Antibody side chains at the surface of an HxlR-type protein

A tryptophan offers its broad ring from a helix of our target, an HTH hxlR-type domain-containing protein from Pseudomonadota. Around it lie charged, polar and hydrophobic side chains, mostly on helices. The binder is an antibody Fv. All structures and outcomes here come from computation, not experiment.

Target sequence: MENKTNDVNMHEEMRRAFNILSGKWKLEIMWLLNQKIYRFGELKKGIPGITQHMLTTKLRELEADGLISRKVYAEVPPRVEYSITAKAKGLEPTMRELTKWWIKHKDTTVINKISVGRPTKQ

Starting design: VH: EVQLVQSGAEVKKPGSSVKVSCKASGGAFRYKPTSWVRQAPGQGLEWMGGIFLFLEMANYAQKFQGRVTITADESTSTAYMELSSLRSEDTAVYYCARGNPPPGPFVSWGQGTLVTVSS VL: NFMLTQPHSVSESPGKTVTISCTRSSGSIRSNPVYWYQQRPGSAPTTVIYRYTNRPSGVPDRFSGSIDSSSNSASLTISGLKTEDEADYYCQSYDSTGLIWVFGGGTKLTVL

Co-folded model of the target and the binder:
């Protein structure tokens, strides 16, 4: 049963692996947490455009996948910190190689950006 | 927030080498690249190379390949640029700059280090 | 591999508007963002970051950027010129093929 399922599921397993970080904002959160321990407000400030609701949702998803840990210190008021886990740190070599590959090949593969003449407010 | 402090001015003879340091204050040293840019008297800015510890890569402009070595010490948050086989045309101010990963911008610049090469 | 070409100098009176061009020699100007740096005499460069027409927080509104794909160029526009704007200005973009940064030759802005 499982051996048949494993043979059929190889592409599904790869899809599941890529989907761990596919949600909006997750790569940005992981990039910051790779650098140091953060509090919620620091993360929100460090990711322009993210809302409090979205950050809460994405942090919960990342914690459920075991990619970050949330620690509450019993102070008044409580101090809450987020940090990257060993499981997530294990992705760094993979992300390094993927980034190197993309930098090397992006100009020969994909150049599709917003067309000329569209004003950008900001 | 991030400040870059470079080593002091140096006077060198042709054929020698120089090593300039750039100490970053503030975090994230491994996760932000450091570039070296020089400016000869009355001339424009010229990118020499850079180092990005996250990618474990150093890249150099073709003009300097073989003469420049860029390194970093994460424990001291310091990048180094060593230029060998100095010539009079290497007289310049050497800047370090840090910023976002490529293709992102340089954000902070060091104060510059004057290197004078004269016989 | 490409070059970025800027006019050597531009000048204009206080209160007026000046535009500094940055033309890419090969490949599209849109391949990577174009950034601008200001260098006052005797000082290190400072980053003036423009992405298409965007202005980063802390940069005065009178500085703006634009792109023209038909001339394969980017431009820095400074309106309401002040004497403190007198400086050298450099454009920059990343060459993903060569994995290198490319600077334009620089433009000396004189405010007369």
């Amino acid at each position: 049963m499982e051996n048949k399922t494993n043979d059929v599921n190889m592409h599904e397993e790869m899809r599941r692996a890529f989907n761990i970080l596919s949600g909006k904002w997750k790569l940005e959160i992981m990039w910051l947490l790779n650098q140091k321990i953060y509090r919620f407000g620091e993360l929100k400030k460090g990711i322009p455009g993210i809302t409090q609701h979205m950050l809460t949702t994405k942090l919960r998803e990342l914690e459920a996948d075991g990619l970050i840990s949330r620690k509450v210190y019993a102070e008044v008021p409580p101090r809450v910190e987020y940090s990257i886990t060993a499981k997530a740190k294990g992705l760094e070599p993979t992300m390094r190689e993927l980034t190197k590959w993309w930098i090397k090949h992006k100009d020969t593969t994909v150049i599709n950006k917003i067309s000329v003449g569209r004003p950008t407010k900001q | 927030e991030v400040q870059l402090v470079q080593s002091g001015a140096e006077v060198k003879k042709p054929g020698s080498s120089v090593k300039v340091s750039c100490k970053a204050s503030g975090g994230a040293f491994r996760y932000k690249p450091t570039s070296w840019v020089r400016q000869a008297p009355g001339q424009g800015l010229e990118w020499m190379g850079g180092i990005f510890l996250f990618l474990e890569m150093a890249n150099y402009a073709q003009k300097f390949q073989g003469r420049v070595t860029i390194t970093a010490d994460e424990s001291t948050s310091t990048a180094y640029m060593e230029l060998s086989s100095l010539r009079s045309e290497d007289t310049a101010v050497y800047y370090c700059a840090r910023g976002n990963p490529p293709p992102g911008p340089f954000v902070s610049w060091g104060q510059g280090t004057l290197v004078t090469v004269s016989s | 591999n490409f070059m970025l070409t800027q006019p050597h100098s531009v000048s204009e009176s206080p209160g007026k508007t000046v535009t500094i061009s940055c033309t890419r020699s090969s490949g599209s100007i849109r391949s990577n963002p174009v950034y601008w740096y200001q260098q006052r005499p005797g000082s290190a460069p400072t980053t003036v970051i423009y992405r298409y027409t965007n202005r980063p927080s802390g940069v005065p509104d009178r500085f703006s950027g634009s792109i023209d794909s038909s001339s394969n160029s980017a431009s820095l526009t400074i309106s309401g010129l002040k004497t403190e704007d007198e400086a050298d200005y450099y454009c920059q973009s990343y060459d993903s093929t060569g994995l290198i940064w490319v600077f334009g030759g620089g433009t000396k802005l004189t405010v007369l």

Numbering is sequential along each chain. Binder residues are marked heavy or light, and all others belong to the target, including that tryptophan, W31. Each trial alters the working design, the best so far, and is judged against it.

Trial 1. Should the pair heavy Y31A and heavy F54K be avoided?

Result: Yes, predicted binding drops sharply. Both original rings lie against target W31, the tyrosine also reaching N34 and Q35, the phenylalanine E92 and R96. The variant has no reliable pose. Losing aromatic surface is a likely cause, though the two swaps cannot be separated here.

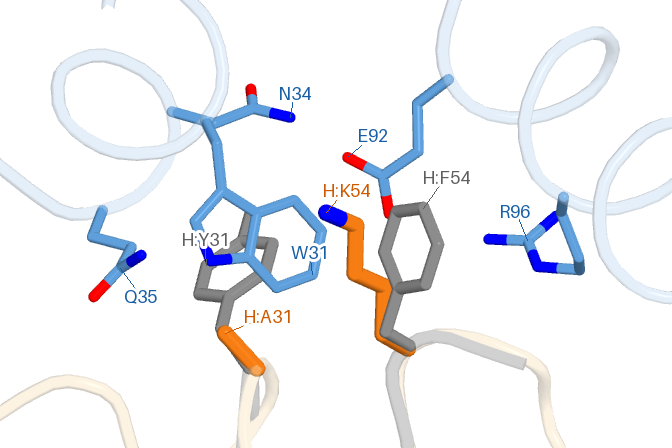
Heavy Y31A and F54K laid onto the earlier pose, old side chains gray and new ones orange, with target W31, Q35, E92 and R96 in blue. Here and below, any dashes link polar atoms that lie close in one sampled model; only those that persist from model to model count as bonds in the text.

Trial 2. Is binding diminished in the heavy Y31K variant?

Result: Yes, it is predicted to weaken. The tyrosine rests on target W31, N34 and Q35, whereas with lysine the antibody cannot be placed with confidence. A flexible, charged chain probably substitutes poorly for a flat ring.

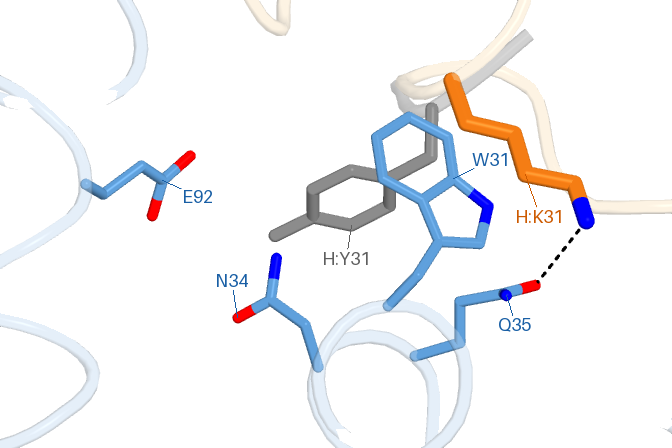
Heavy Y31K beside target W31, N34, Q35 and E92.

Trial 3. Should heavy L55E and light N54T go into the affinity-maturation round?

Result: No; together they badly undermine modelled binding. Heavy L55 lies against target R96 and T99, its backbone hydrogen-bonding to K100, while light N54 has no steady contact. Suspicion therefore falls on losing the leucine, despite the positive charges available to glutamate, but no dependable pose emerges to check this.

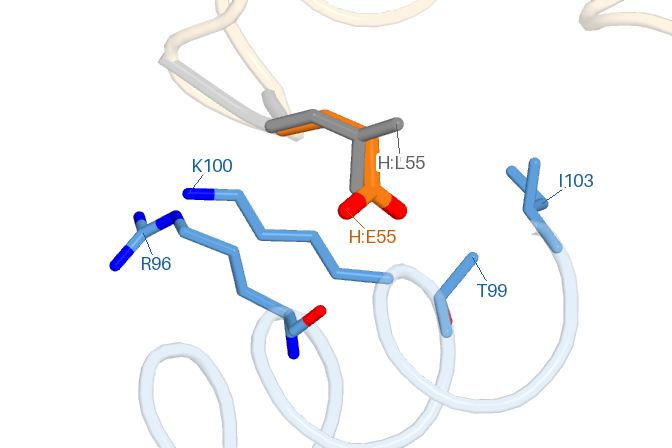
Heavy L55E laid onto the earlier pose, near target R96, T99, K100 and I103.

Trial 4. Can you say whether heavy G104H raises binding?

Result: It does, in the prediction. Neither glycine nor histidine holds a steady target contact from this CDR-H3 position, so direct contacts do not explain the gain. The pose shifts, perhaps because replacing glycine restricts the loop. The swap enters the working design.

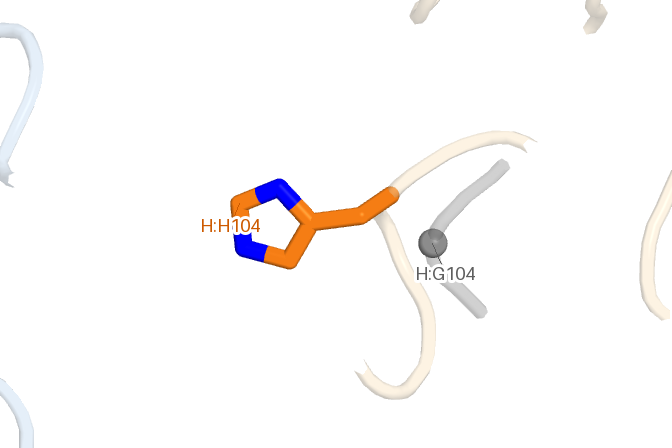
Heavy G104H, with the old binder laid onto the new pose and no target residue close enough to draw.

Trial 5. Is this binder improved by heavy F54L?

Result: It appears not; computed binding worsens greatly. In the working design, this CDR-H2 phenylalanine presses on target W31, E92 and M95, and its backbone bonds to R96. Leucine yields no trustworthy pose. Being hydrophobic seems insufficient here without the breadth of a ring.

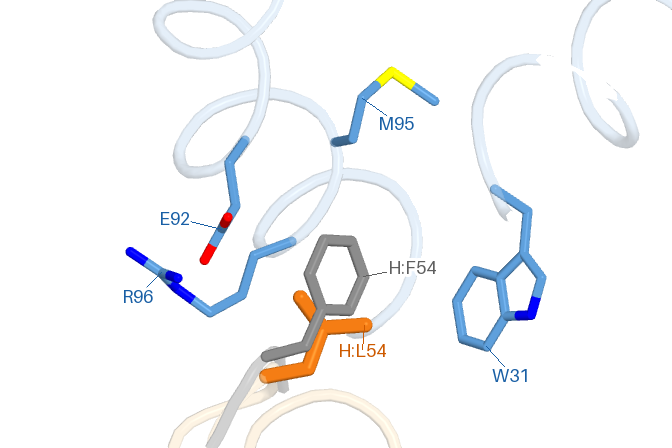
Heavy F54L among target W31, E92, M95 and R96.

Trial 6. Should heavy M57D with heavy N100T be avoided?

Result: Yes, binding is expected to drop. The methionine leans on target K100, and the asparagine grazes W31 and Q35. Neither replacement keeps a steady contact, so aspartate gains no salt bridge to the lysine. Heavy L55 meets K100 in the shifted pose, apparently without making up the loss.

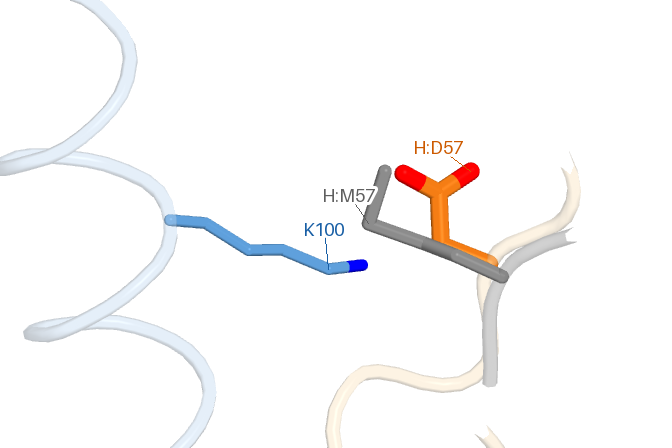
Heavy M57D with target K100.

Trial 7. Is binding diminished by heavy A28G together with light L99I?

Result: No; predicted binding is enhanced. Glycine gives up most of alanine's contact with target Q35, but isoleucine settles against target I103, which leucine only brushed. As the pose shifts, light T97 also reaches that residue and light S96 hydrogen-bonds to D107. A better CDR-L3 fit is plausible, though neither swap is tested alone. Both are kept.

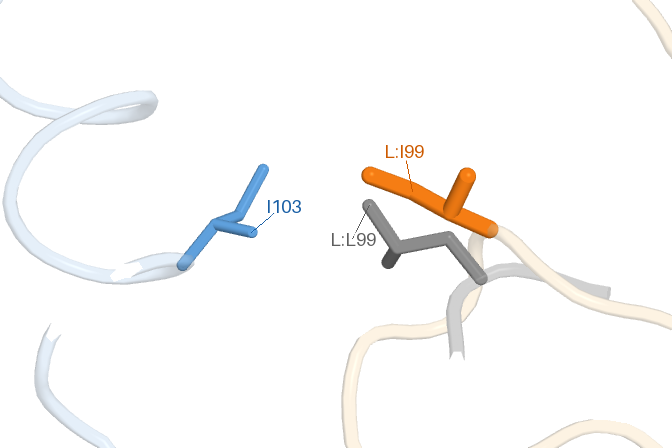
Light L99I with target I103.

Trial 8. Should heavy F52Y and heavy P101G go forward into affinity maturation?

Result: No; they undermine computed binding. Tyrosine contacts target W31 just as phenylalanine does, but glycine loses proline's contact with it, and the backbone hydrogen bond from heavy Y31 to W31 disappears too. Losing the rigid proline is the likelier cause, although the added hydroxyl is not cleared.

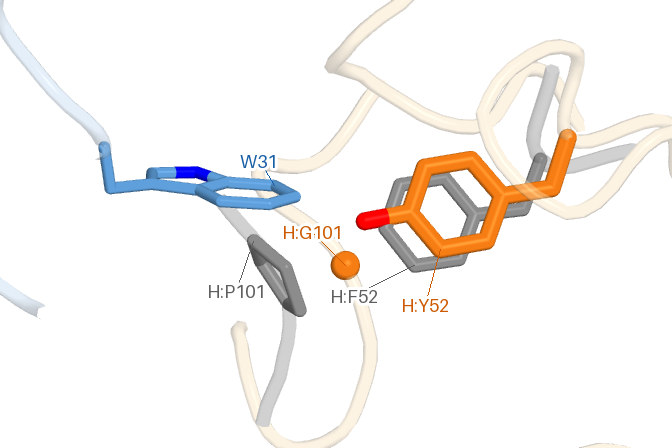
Heavy F52Y and P101G with target W31.

Trial 9. Would you say heavy K32Q raises binding?

Result: It does, as modelled. Lysine only skims target Q35, while glutamine hydrogen-bonds to it. Amides can both donate and accept hydrogen bonds, which probably makes these two good partners. The working design takes the swap.

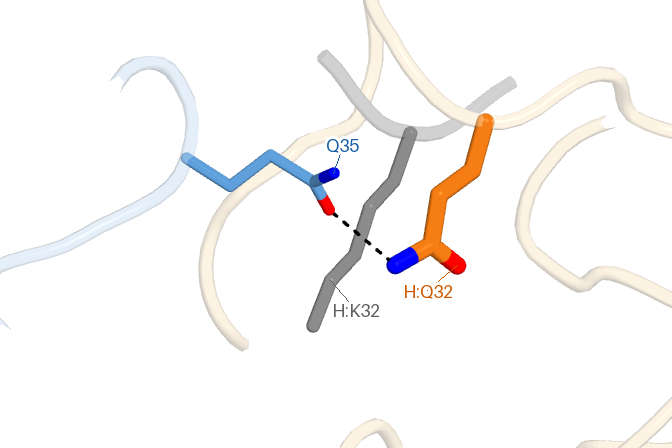
Heavy K32Q with target Q35.

Trial 10. Is this binder improved by combining heavy F54W, heavy E56D, heavy P103I and light Y50I?

Result: It appears so; predicted binding rises. Tryptophan retains phenylalanine's contacts, extends to target T99 and hydrogen-bonds to E92. Heavy I103 covers E28 and L32, where proline had no steady contact, and light I50, a framework residue, sits against P48, which tyrosine hardly reached. In the shifted pose, heavy M57 meets target I103, heavy P102 meets L27, and the backbone of heavy P101 bonds to W31.

There are costs. The shorter heavy D56 gives up a salt bridge to R96, heavy R30 loses one to E92, heavy Y31 loses a hydrogen bond to N34, and heavy L55 leaves R96. Broader packing seems to outweigh these losses. All four swaps are carried forward, with no way to credit just one.

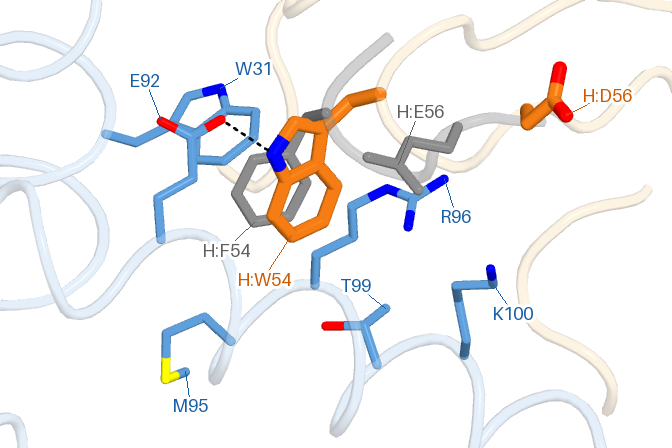
Heavy F54W and E56D with target W31, E92, M95, R96, T99 and K100.

Trial 11. Should light N54V be avoided?

Result: Not necessarily; it is predicted to be about neutral. Asparagine now lies along target P48 and G49, while valine, in a shifted pose, keeps only P48. The G49 contact may matter little. The working design stays unchanged.

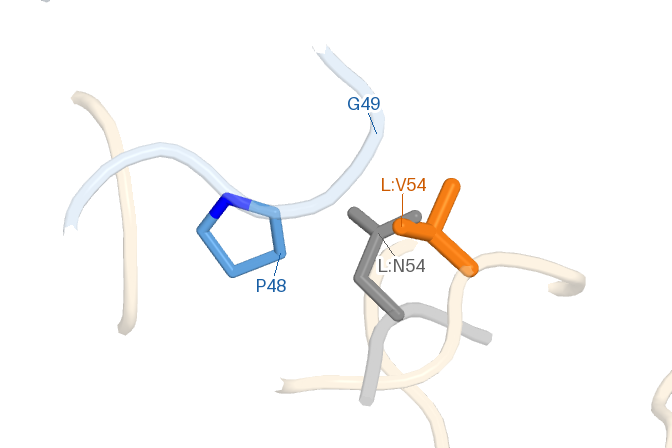
Light N54V beside target P48 and G49.

Trial 12. Is binding diminished in the heavy W54R variant?

Result: Yes, modelled binding is greatly diminished. Arginine forms a salt bridge with target E92 and still touches W31 and R96, but loses M95, T99 and the backbone bond to R96. The heavy P101 bond to W31 and heavy P102 contact with L27 also vanish. A charge pair apparently cannot replace a ring that fills this space.

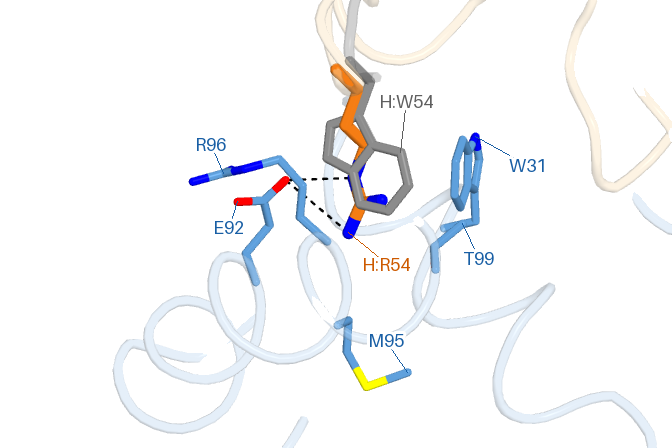
Heavy W54R among target W31, E92, M95, R96 and T99.

Trial 13. Should heavy W54F, heavy D56E, heavy I103P and light T97S enter the affinity-maturation round?

Result: No; the set is expected to weaken binding. Salt bridges return from heavy E56 to target R96 and from heavy R30 to E92. However, phenylalanine lacks the T99 contact and E92 hydrogen bond, proline releases E28 and L32, and heavy P102 leaves L27. Light 97 only brushes K106 either way. Again, packing seems worth more than these salt bridges.

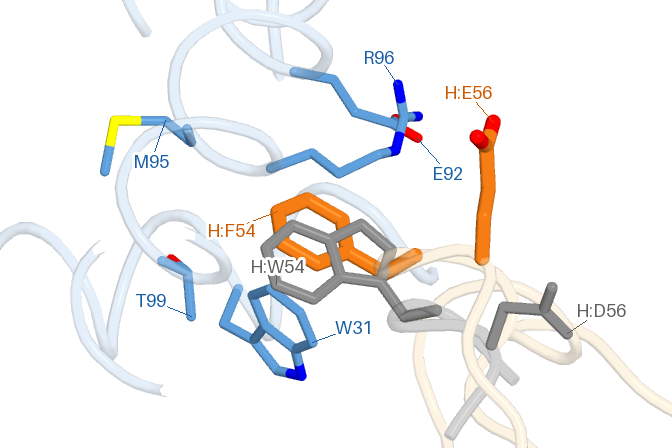
Heavy W54F and D56E with target W31, E92, M95, R96 and T99.

Trial 14. Can you say whether light I50V with light S96H raises binding?

Result: It doesn't; computed binding is roughly flat. Valine keeps the contact with target P48. Histidine preserves the backbone bond to K106 and adds packing and a hydrogen bond at D107 as the pose shifts. The contacts do not explain why this brings no gain, and neither swap is kept.

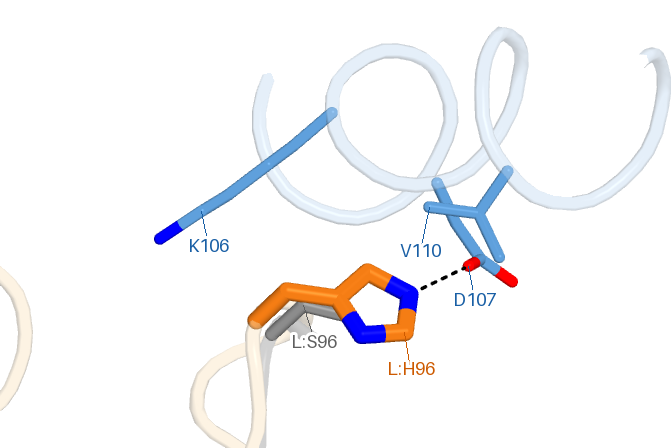
Light S96H near target K106, D107 and V110.

Trial 15. Is this binder improved by heavy G28A, heavy W54F, heavy I103P and light I50Y?

Result: It appears not; predicted binding falls steeply. Alanine regains target Q35 and the heavy R30 salt bridge returns, but heavy 54 loses T99 and its hydrogen bond to E92. CDR-H3 gives up packing on L27, E28 and L32, and light Y50 scarcely reaches P48. Loosening several patches at once probably accounts for the fall, and the working design stands.

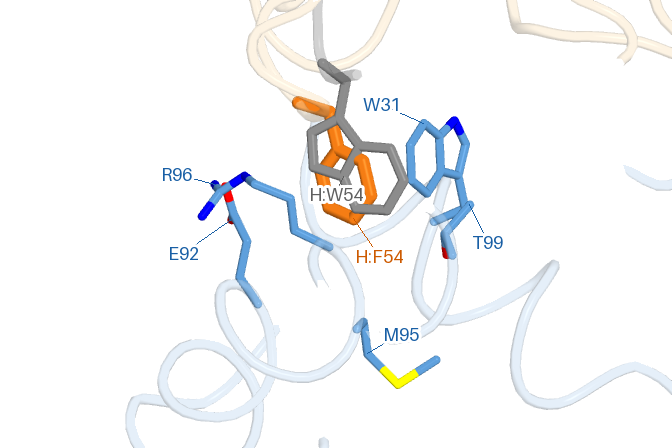
Heavy W54F among target W31, E92, M95, R96 and T99.

The best design overall comes from trial 10 and is predicted to bind far better than the start. It carries heavy A28G, K32Q, F54W, E56D, P103I and G104H, with light Y50I and L99I.

Final design: VH: EVQLVQSGAEVKKPGSSVKVSCKASGGGFRYQPTSWVRQAPGQGLEWMGGIFLWLDMANYAQKFQGRVTITADESTSTAYMELSSLRSEDTAVYYCARGNPPIHPFVSWGQGTLVTVSS VL: NFMLTQPHSVSESPGKTVTISCTRSSGSIRSNPVYWYQQRPGSAPTTVIIRYTNRPSGVPDRFSGSIDSSSNSASLTISGLKTEDEADYYCQSYDSTGIIWVFGGGTKLTVL

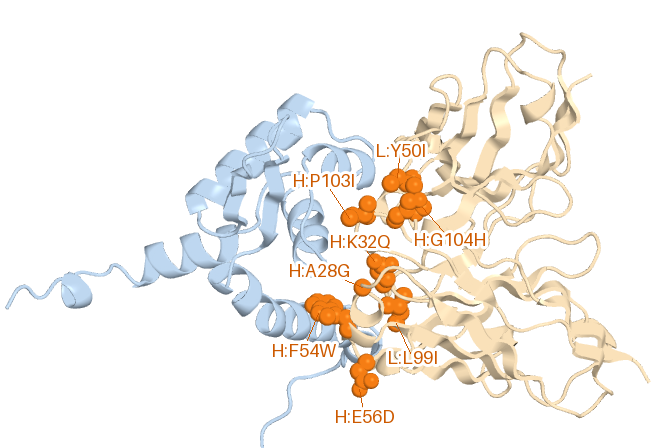
The final complex, target pale blue and binder pale orange, with side chains that differ from the start as orange spheres.

What, then, does this target want? The predictions favor aromatic rings around target W31, supplied by heavy Y31, heavy F52 and heavy 54, where the best design has tryptophan. They favor hydrophobic side chains further out: heavy L55 on T99, heavy I103 on E28 and L32, light I50 on P48, and heavy M57 and light I99 on target I103. Amides at heavy 32 and 100 suit Q35, prolines at heavy 101 and 102 lie beside W31, and histidine is preferred to glycine at heavy 104.

The predictions argue against lysine at heavy 31 and leucine or arginine at heavy 54. With less certainty, since those swaps came in pairs, they disfavor acids at heavy 55 and 57 and glycine at heavy 101. Where packing is traded for salt bridges on this surface, they favor keeping the packing.